# Substitutions in a nanobody against a DUF971 protein

The starting design was a nanobody modelled against a DUF971 domain-containing protein from Paraburkholderia.

Target: MNSPRHIEVDQRARTLTLHWPDGATQRIAHRLLRQICPCSECKRHRLEGAEPVVPDDIAVLEIHPAGYGAQLRFSDGHERGIFPWAFLERLQAGDGHIDVRGEPKQ

Starting design: QVQLQESGGGLVQAGGSLRLSCAVSGITFSDYYLYWYRQAPGKQRELVAIIVPGGTAFYADSAKGRFTISRDNTKNTVYLQMDNLKPEDTAVYYCNAFDGEDDYWGQGTQVTVSS

The two are predicted to dock like this:
């Protein structure tokens, strides 16, 4: 199982940084993590069309490694999500970031 | 048996558009996260876009504002509309389906953008 050597939570930048054993560095926005949370509650809400609005200022407050992944606790009180390392690893873009919704920056 | 078939790739001039399709069979399509990745020669594969089971979409910075991912759960198909194409978009584009445990990949479709 491939897991990160080191994880950094930056609450000001709202990024989670993962340092992989092969030397790769990955940065993931906290808001993206909350929006894609793979827990059964979030999956059910999405399928029912009742997905809650994720605040723009959502932050990861705690990270608890759990063997195959990490449990994340979010500032909206959501803590049911365990994010498998494989799930996180696949979020890497070539520049290391994925943004939410495509608004032009001007 | 799970199958993903990409189509819609080809050769296009810069500034042009292409629409990629990926038809999926053998899974409960509505339960899956759908992804588009791309890999240019000599580069690592990179994520382009995600569409979650509820239909919300996310984009890499390189795709934002030019690409649109969408899904049609009645046709078990995920799409990538690519507008204002640039030579740096030249790559093999792969669709991927993932439910949190199992993932499945298509064979890829080539997109070539000439100046």
């Amino acid at each position: 199982m491939n897991s990160p050597r080191h994880i950094e939570v930056d609450q000001r930048a709202r990024t989670l940084t993962l340092h992989w054993p092969d030397g790769a560095t990955q940065r993931i926005a906290h808001r993206l993590l909350r929006q894609i949370c793979p827990c059964s509650e979030c999956k059910r809400h999405r399928l029912e069309g009742a997905e809650p609005v994720v605040p723009d200022d959502i932050a990861v407050l705690e990270i608890h490694p759990a063997g195959y992944g990490a449990q994340l606790r979010f500032s909206d009180g959501h803590e049911r999500g365990i994010f498998p390392w494989a799930f996180l690893e696949r979020l890497q873009a070539g520049d290391g970031h994925i943004d939410v919704r495509g608004e032009p920056k001007q | 048996q799970v199958q993903l078939q990409e189509s819609g790739g080809g050769l296009v001039q810069a500034g042009g558009s292409l629409r990629l399709s990926c038809a999926v069979s053998g899974i409960t399509f509505s339960d899956y996260y759908l992804y588009w990745y791309r890999q240019a020669p000599g580069k690592q594969r990179e994520l382009v876009a995600i569409i979650v089971p509820g239909g919300t979409a996310f984009y890499a910075d390189s795709a934002k504002g030019r690409f649109t991912i969408s899904r049609d759960n009645t046709k078990n198909t995920v799409y990538l509309q690519m507008d204002n194409l640039k030579p740096e978009d030249t790559a093999v584009y792969y669709c991927n389906a993932f439910d949190g445990e199992d993932d499945y990949w298509g064979q890829g479709t080539q997109v070539t953008v000439s100046s």

All structures and binding outcomes here were computed rather than measured. Numbering is sequential along each chain, not by an antibody scheme.

In the binder's CDR1, Tyr33 hydrogen-bonded to target Arg46 and the backbone of target Ile36 and Cys37. In CDR2, Phe58 lay against target Leu32, Gln35 and Val100. CDR3 covered target Phe87 and Arg90, while framework Leu47 rested on target Leu91, Ala93 and Ile98. Each variant altered the running best binder, initially this design, and only improvements were carried forward.

## 1. p.Ile50Val + p.Phe58Thr + p.Asp103Pro

Ile50 grazed target Leu91 and Ile98, Phe58 covered target Leu32, and Asp103 formed a salt bridge with target Arg90. Modelled with the target, the variant was seemingly a weaker binder. It had no reliable pose, perhaps reflecting lost hydrophobic bulk or charge pairing.

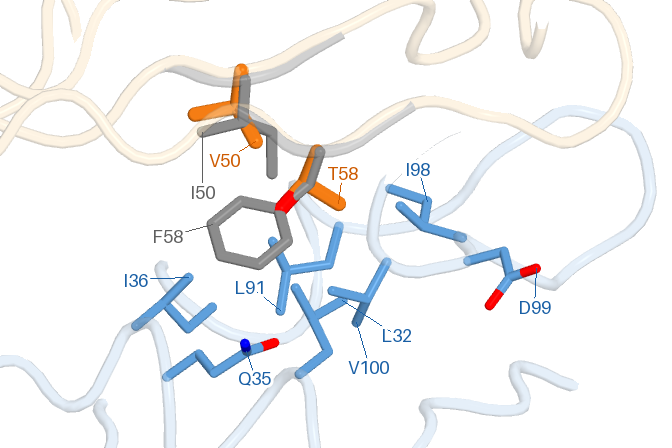
p.Ile50Val + p.Phe58Thr on the earlier pose, with old side chains gray, new ones orange, and target residues including Leu32 and Leu91 blue. Dashes in these pictures mark polar contacts in a single prediction; the text follows the consensus of the predictions, so the two can differ.

## 2. p.Ile50Thr + p.Gly54Asp

Ile50 lightly touched target Leu91 and Ile98, and Gly54 brushed target Arg46. Given these substitutions, the nanobody was expected to bind worse. It could not be placed confidently, leaving the cause open.

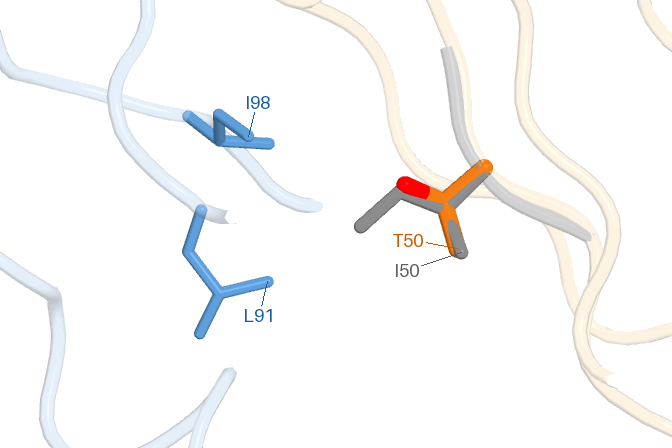
p.Ile50Thr on the earlier pose, beside target Leu91 and Ile98.

## 3. p.Phe98Gln

Phe98 lay against target Phe87 and Arg90. The substitution was predicted to strengthen binding and was kept. Gln98 still met Phe87 and hydrogen-bonded to the backbone of target Ala86, a plausible benefit of its amide. Elsewhere, binder Asp99 paired with target Lys43, and target Arg90 gained packing from binder Trp105 but lost its bond to binder Asn96.

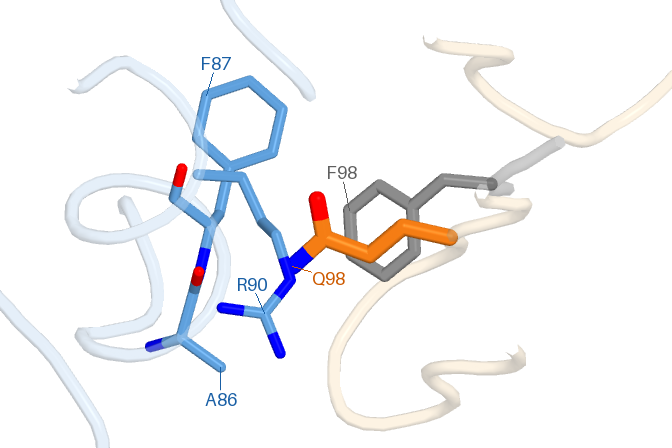
p.Phe98Gln beside target Ala86, Phe87 and Arg90.

## 4. p.Thr28Ile + p.Pro53Asp

Thr28 had no lasting contact, while Pro53 rested on target Leu47. The predicted effect on binding was negative. No dependable pose emerged, and neither substitution could be blamed alone.

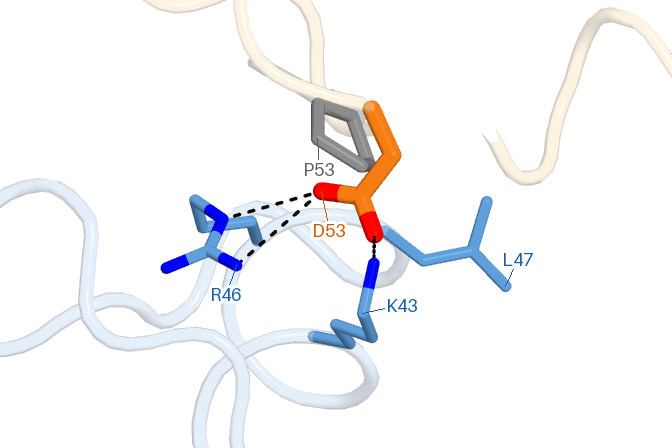
p.Pro53Asp beside target Lys43, Arg46 and Leu47.

## 5. p.Pro53Ile + p.Ala57Val

Pro53 met target Leu47, and Ala57 skimmed target Val100. The modelled variant was seemingly a far weaker binder. Its placement was uncertain, so contacts offered no explanation.

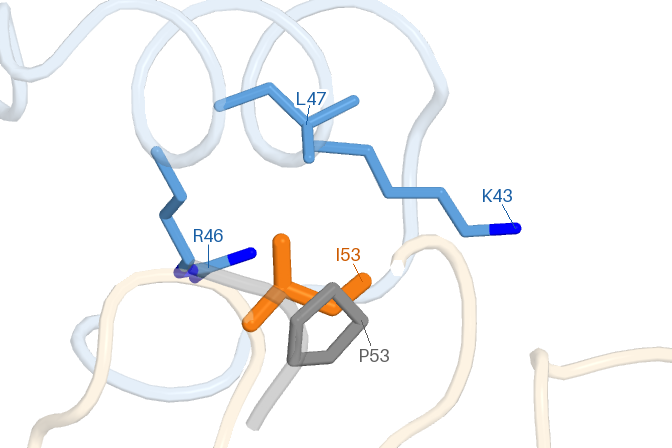
p.Pro53Ile beside target Lys43, Arg46 and Leu47.

## 6. p.Pro53Asp + p.Thr56Ser + p.Gln98Tyr

Pro53 touched target Leu47, Thr56 hydrogen-bonded to target Glu51, and Gln98 engaged target Ala86 and Phe87. With these substitutions, the nanobody was expected to bind better and became the running best.

Asp53 formed salt bridges with target Lys43 and Arg46, Ser56 retained the Glu51 bond, and Tyr98 covered target Phe87 and Arg90. Binder Asn96 regained its bond, while binder Asp99 and Trp105 lost their recent contacts. Charge pairing plausibly helped, although Asp53 also appeared in variant 4, so the accompanying substitutions evidently mattered.

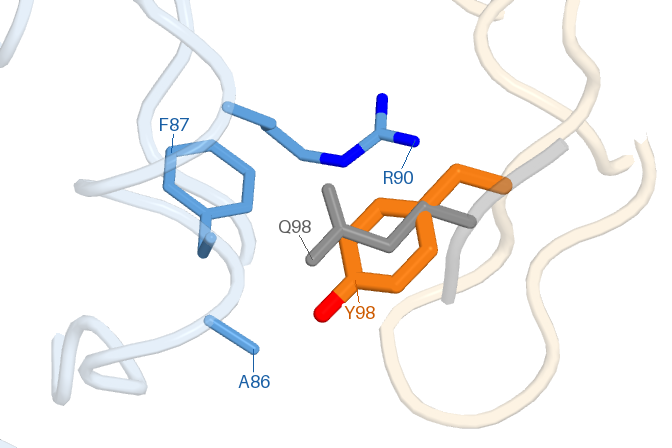
p.Gln98Tyr beside target Ala86, Phe87 and Arg90.

## 7. p.Ser30Lys + p.Gly100Leu

Neither Ser30 nor Gly100 touched the target consistently. The pair strengthened predicted binding and was carried forward. Leu100 settled against target Pro38, Pro84 and Phe87, Lys30 grazed target Leu47, and binder Asp31 gained a backbone hydrogen bond with target Lys43. Covering the nonpolar patch was the likelier benefit, though Leu100 was not tested alone.

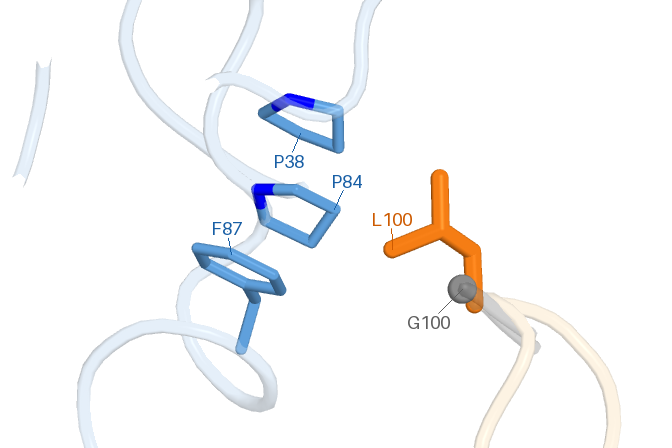
p.Gly100Leu beside target Pro38, Pro84 and Phe87.

## 8. p.Tyr35Arg + p.Gly54Tyr

Tyr35 leaned on target Arg90, and Gly54 brushed target Arg46. The computed effect on binding was strongly negative. No reliable pose remained. Repulsion between Arg35 and Arg90 was one possible cause, and the loss of a flexible glycine another.

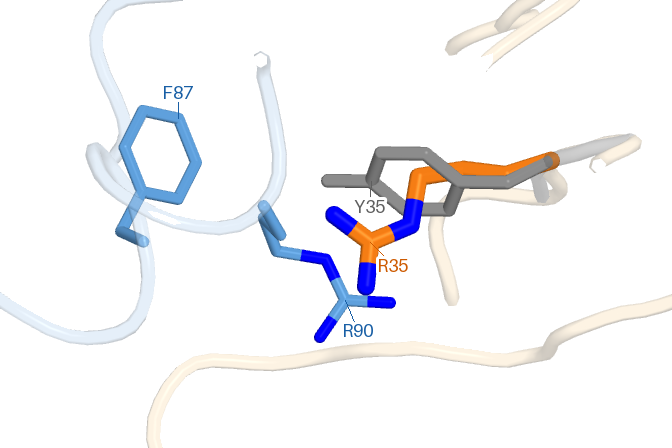
p.Tyr35Arg on the earlier pose, beside target Phe87 and Arg90.

## 9. p.Tyr33Phe + p.Tyr35Gln

Tyr33 hydrogen-bonded to target Ile36, Cys37 and Arg46, while Tyr35 supported target Arg90. In the modelled complex, the variant appeared a far weaker binder. Phe33 still lay against target Arg46 and Phe87 but, lacking a hydroxyl, made none of those bonds. Gln35 scarcely reached Arg90. Either loss could have mattered.

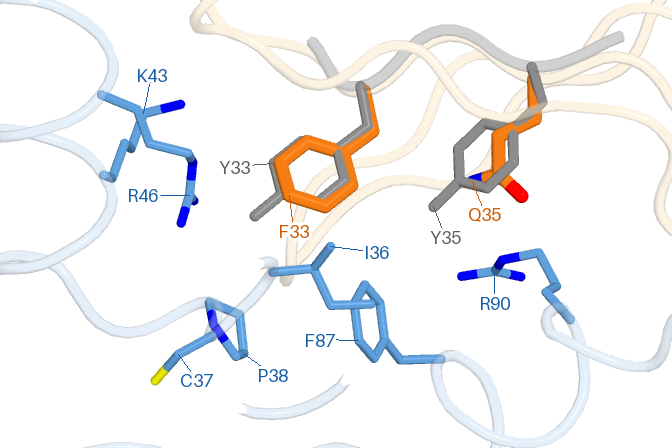
p.Tyr33Phe + p.Tyr35Gln beside target Ile36, Cys37, Arg46 and Arg90.

## 10. p.Ala57Ile + p.Tyr98Met

Ala57 had no persistent contact, while Tyr98 covered target Phe87 and Arg90. Given this pair, the nanobody was expected to bind far worse. Its pose was unresolved, so the lost ring and the bulkier residue 57 both remained suspects.

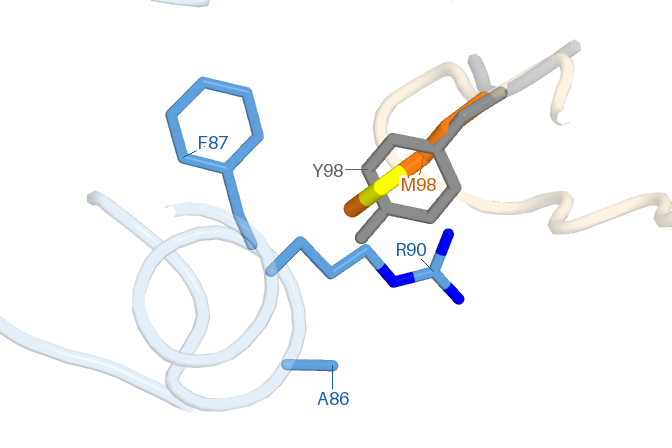
p.Tyr98Met beside target Ala86, Phe87 and Arg90.

## 11. p.Tyr35Arg + p.Phe58Val

Tyr35 met target Arg90, and Phe58 lay across target Leu32, Gln35 and Ile36. These substitutions greatly weakened predicted binding. No convincing pose formed, possibly because both target helices lost an aromatic partner.

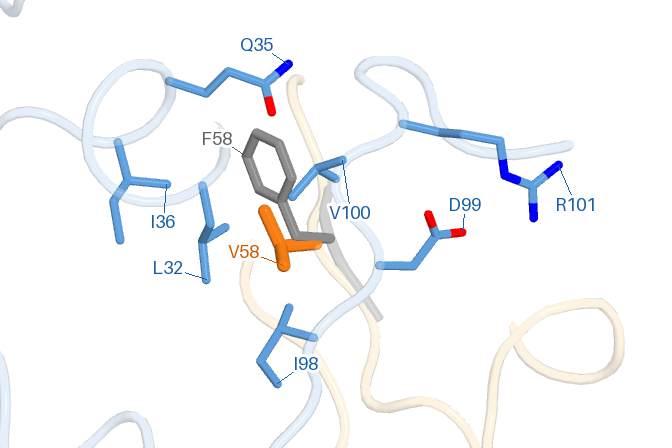
p.Phe58Val on the earlier pose, beside target Leu32, Gln35 and Ile36.

## 12. p.Asp53Pro + p.Ser56Asp

Asp53 paired with target Lys43 and Arg46, and Ser56 hydrogen-bonded to target Glu51. The predicted effect on binding was strongly negative. Pro53 made no salt bridges, Asp56 placed a like charge near Glu51, and binder Tyr33 lost its bonds to target Cys37 and Arg46. Poorer charge matching probably contributed.

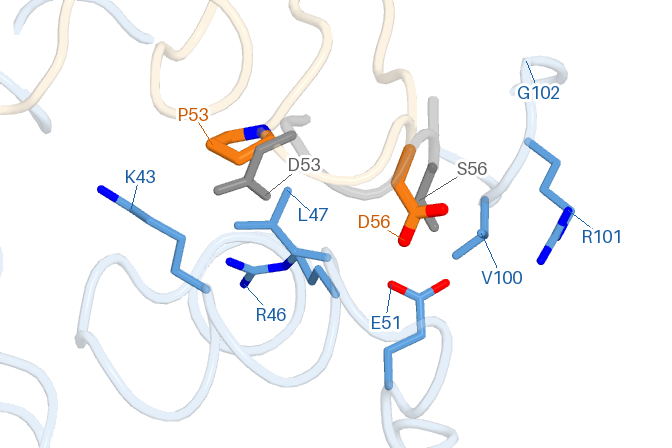
p.Asp53Pro + p.Ser56Asp beside target Lys43, Arg46 and Glu51.

## 13. p.Ser56Ile + p.Tyr59Phe

Ser56 bonded to target Glu51, while Tyr59 skimmed target Ile98 and Asp99. As modelled, the variant seemed a much weaker binder. Ile56 only grazed target Gln35 and Glu51, Phe59 had no stable contact, and binder Tyr33 lost its bond to target Cys37. Removing the hydroxyls may have shifted how the binder sat.

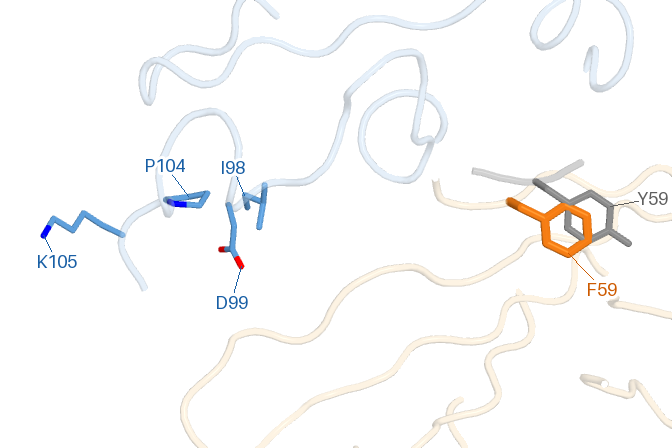
p.Tyr59Phe beside target Ile98 and Asp99.

## 14. p.Gly54Tyr

Gly54 only just reached target Arg46. With tyrosine there, the nanobody was expected to bind far worse. Tyr54 packed against Arg46, so the contacts did not explain the decline. The loop may need backbone angles that glycine adopts most easily.

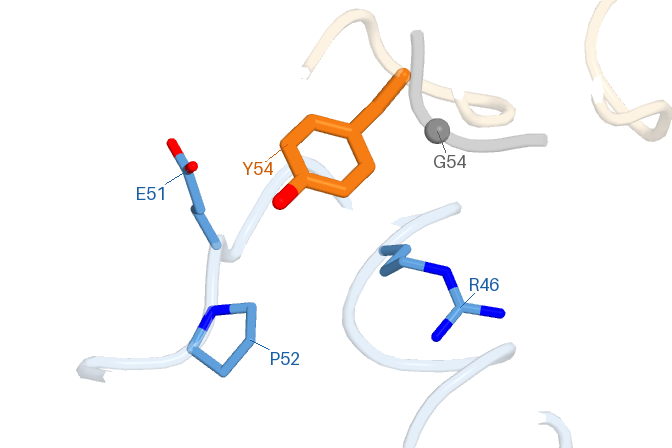
p.Gly54Tyr beside target Arg46, Glu51 and Pro52.

## 15. p.Tyr33Gly + p.Tyr35Ser

Tyr33 engaged target Ile36, Cys37, Arg46 and Phe87, and Tyr35 supported target Arg90. The substitutions were predicted to weaken binding greatly. The variant had no trustworthy pose, presumably because such small residues could not replace the rings.

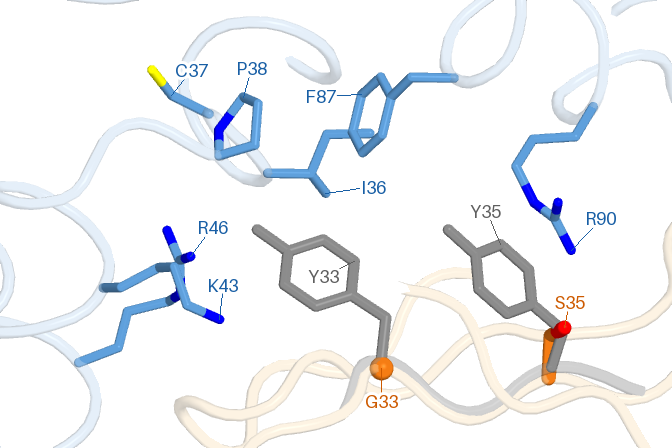
p.Tyr33Gly + p.Tyr35Ser on the earlier pose, beside target Ile36, Phe87 and Arg90.

## 16. p.Tyr98Arg

Tyr98 rested on target Phe87 and Arg90. The computed effect on binding was strongly negative. The pose was uncertain, but a positive charge beside Arg90 was a plausible cause.

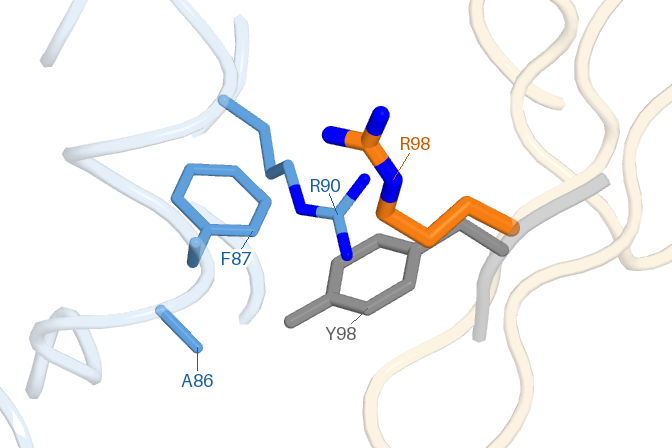
p.Tyr98Arg beside target Ala86, Phe87 and Arg90.

## 17. p.Asp53Pro + p.Ser56Thr

Asp53 bridged target Lys43 and Arg46, and Ser56 bonded to target Glu51. The modelled variant was seemingly a weaker binder. Thr56 kept the Glu51 bond, but Pro53 merely rested against Lys43, and binder Tyr33 lost its hold on target Ile36. A new salt bridge from binder Asp31 to Lys43 apparently did not compensate.

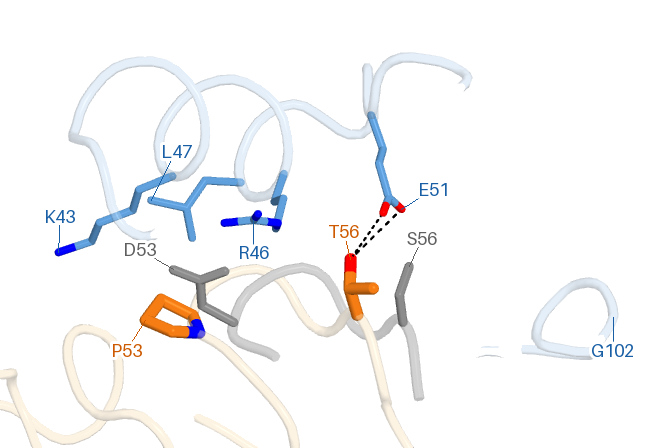
p.Asp53Pro + p.Ser56Thr beside target Lys43, Arg46 and Glu51.

## 18. p.Ile50Leu + p.Val52Ile

Ile50 grazed target Leu91, while Val52 met target Ile36 and Arg46. Given this pair, the nanobody was expected to bind better, and both were kept. Leu50 now reached Ile36 and Ile52 retained both partners, although binder Tyr33 no longer packed against Arg46. The reshaped hydrophobic side chains probably fitted Ile36 more closely.

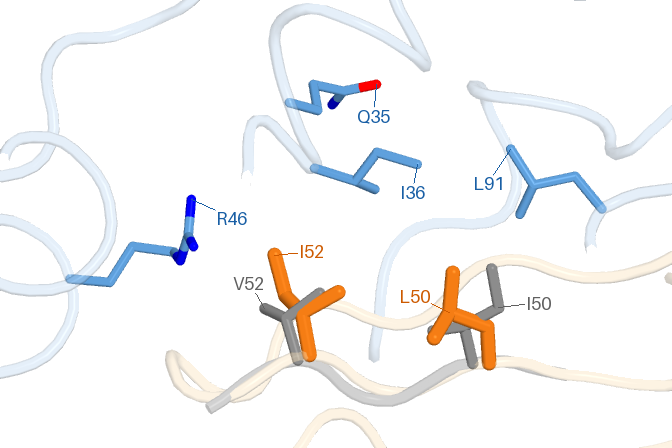
p.Ile50Leu + p.Val52Ile beside target Ile36, Arg46 and Leu91.

## The resulting design

Variant 18 was the overall best, with a confidently modelled interface and far better predicted binding than the start. It carried p.Ser30Lys + p.Ile50Leu + p.Val52Ile + p.Pro53Asp + p.Thr56Ser + p.Phe98Tyr + p.Gly100Leu.

Final design: QVQLQESGGGLVQAGGSLRLSCAVSGITFKDYYLYWYRQAPGKQRELVALIIDGGSAFYADSAKGRFTISRDNTKNTVYLQMDNLKPEDTAVYYCNAYDLEDDYWGQGTQVTVSS

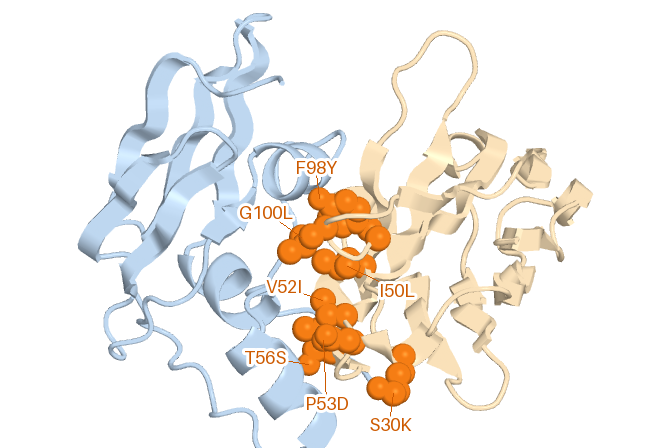
The final complex, with the target pale blue, the binder pale orange and substituted side chains as orange spheres.

## What this target wants

The predictions favored hydrophobic cover for the target's nonpolar patches: binder Leu50, Ile52 and Phe58 around target Ile36, and binder Leu100 against target Pro38, Pro84 and Phe87. They favored acids opposite basic residues, with binder Asp53 facing target Lys43 and Arg46, and binder Asp103 facing target Arg90. Binder Tyr33 supplied hydrogen bonds to the target backbone, while binder Tyr35 and Tyr98 offered uncharged rings to Arg90. Most of these preferences were inferred from combined substitutions.

The clearest things to avoid in the binder, each tested alone, were tyrosine in place of Gly54 and arginine at position 98. The predictions also disfavored combinations that replaced Tyr33, Tyr35 or Phe58, or that put an acidic or hydrophobic residue at position 56, where a small hydroxyl side chain suited target Glu51.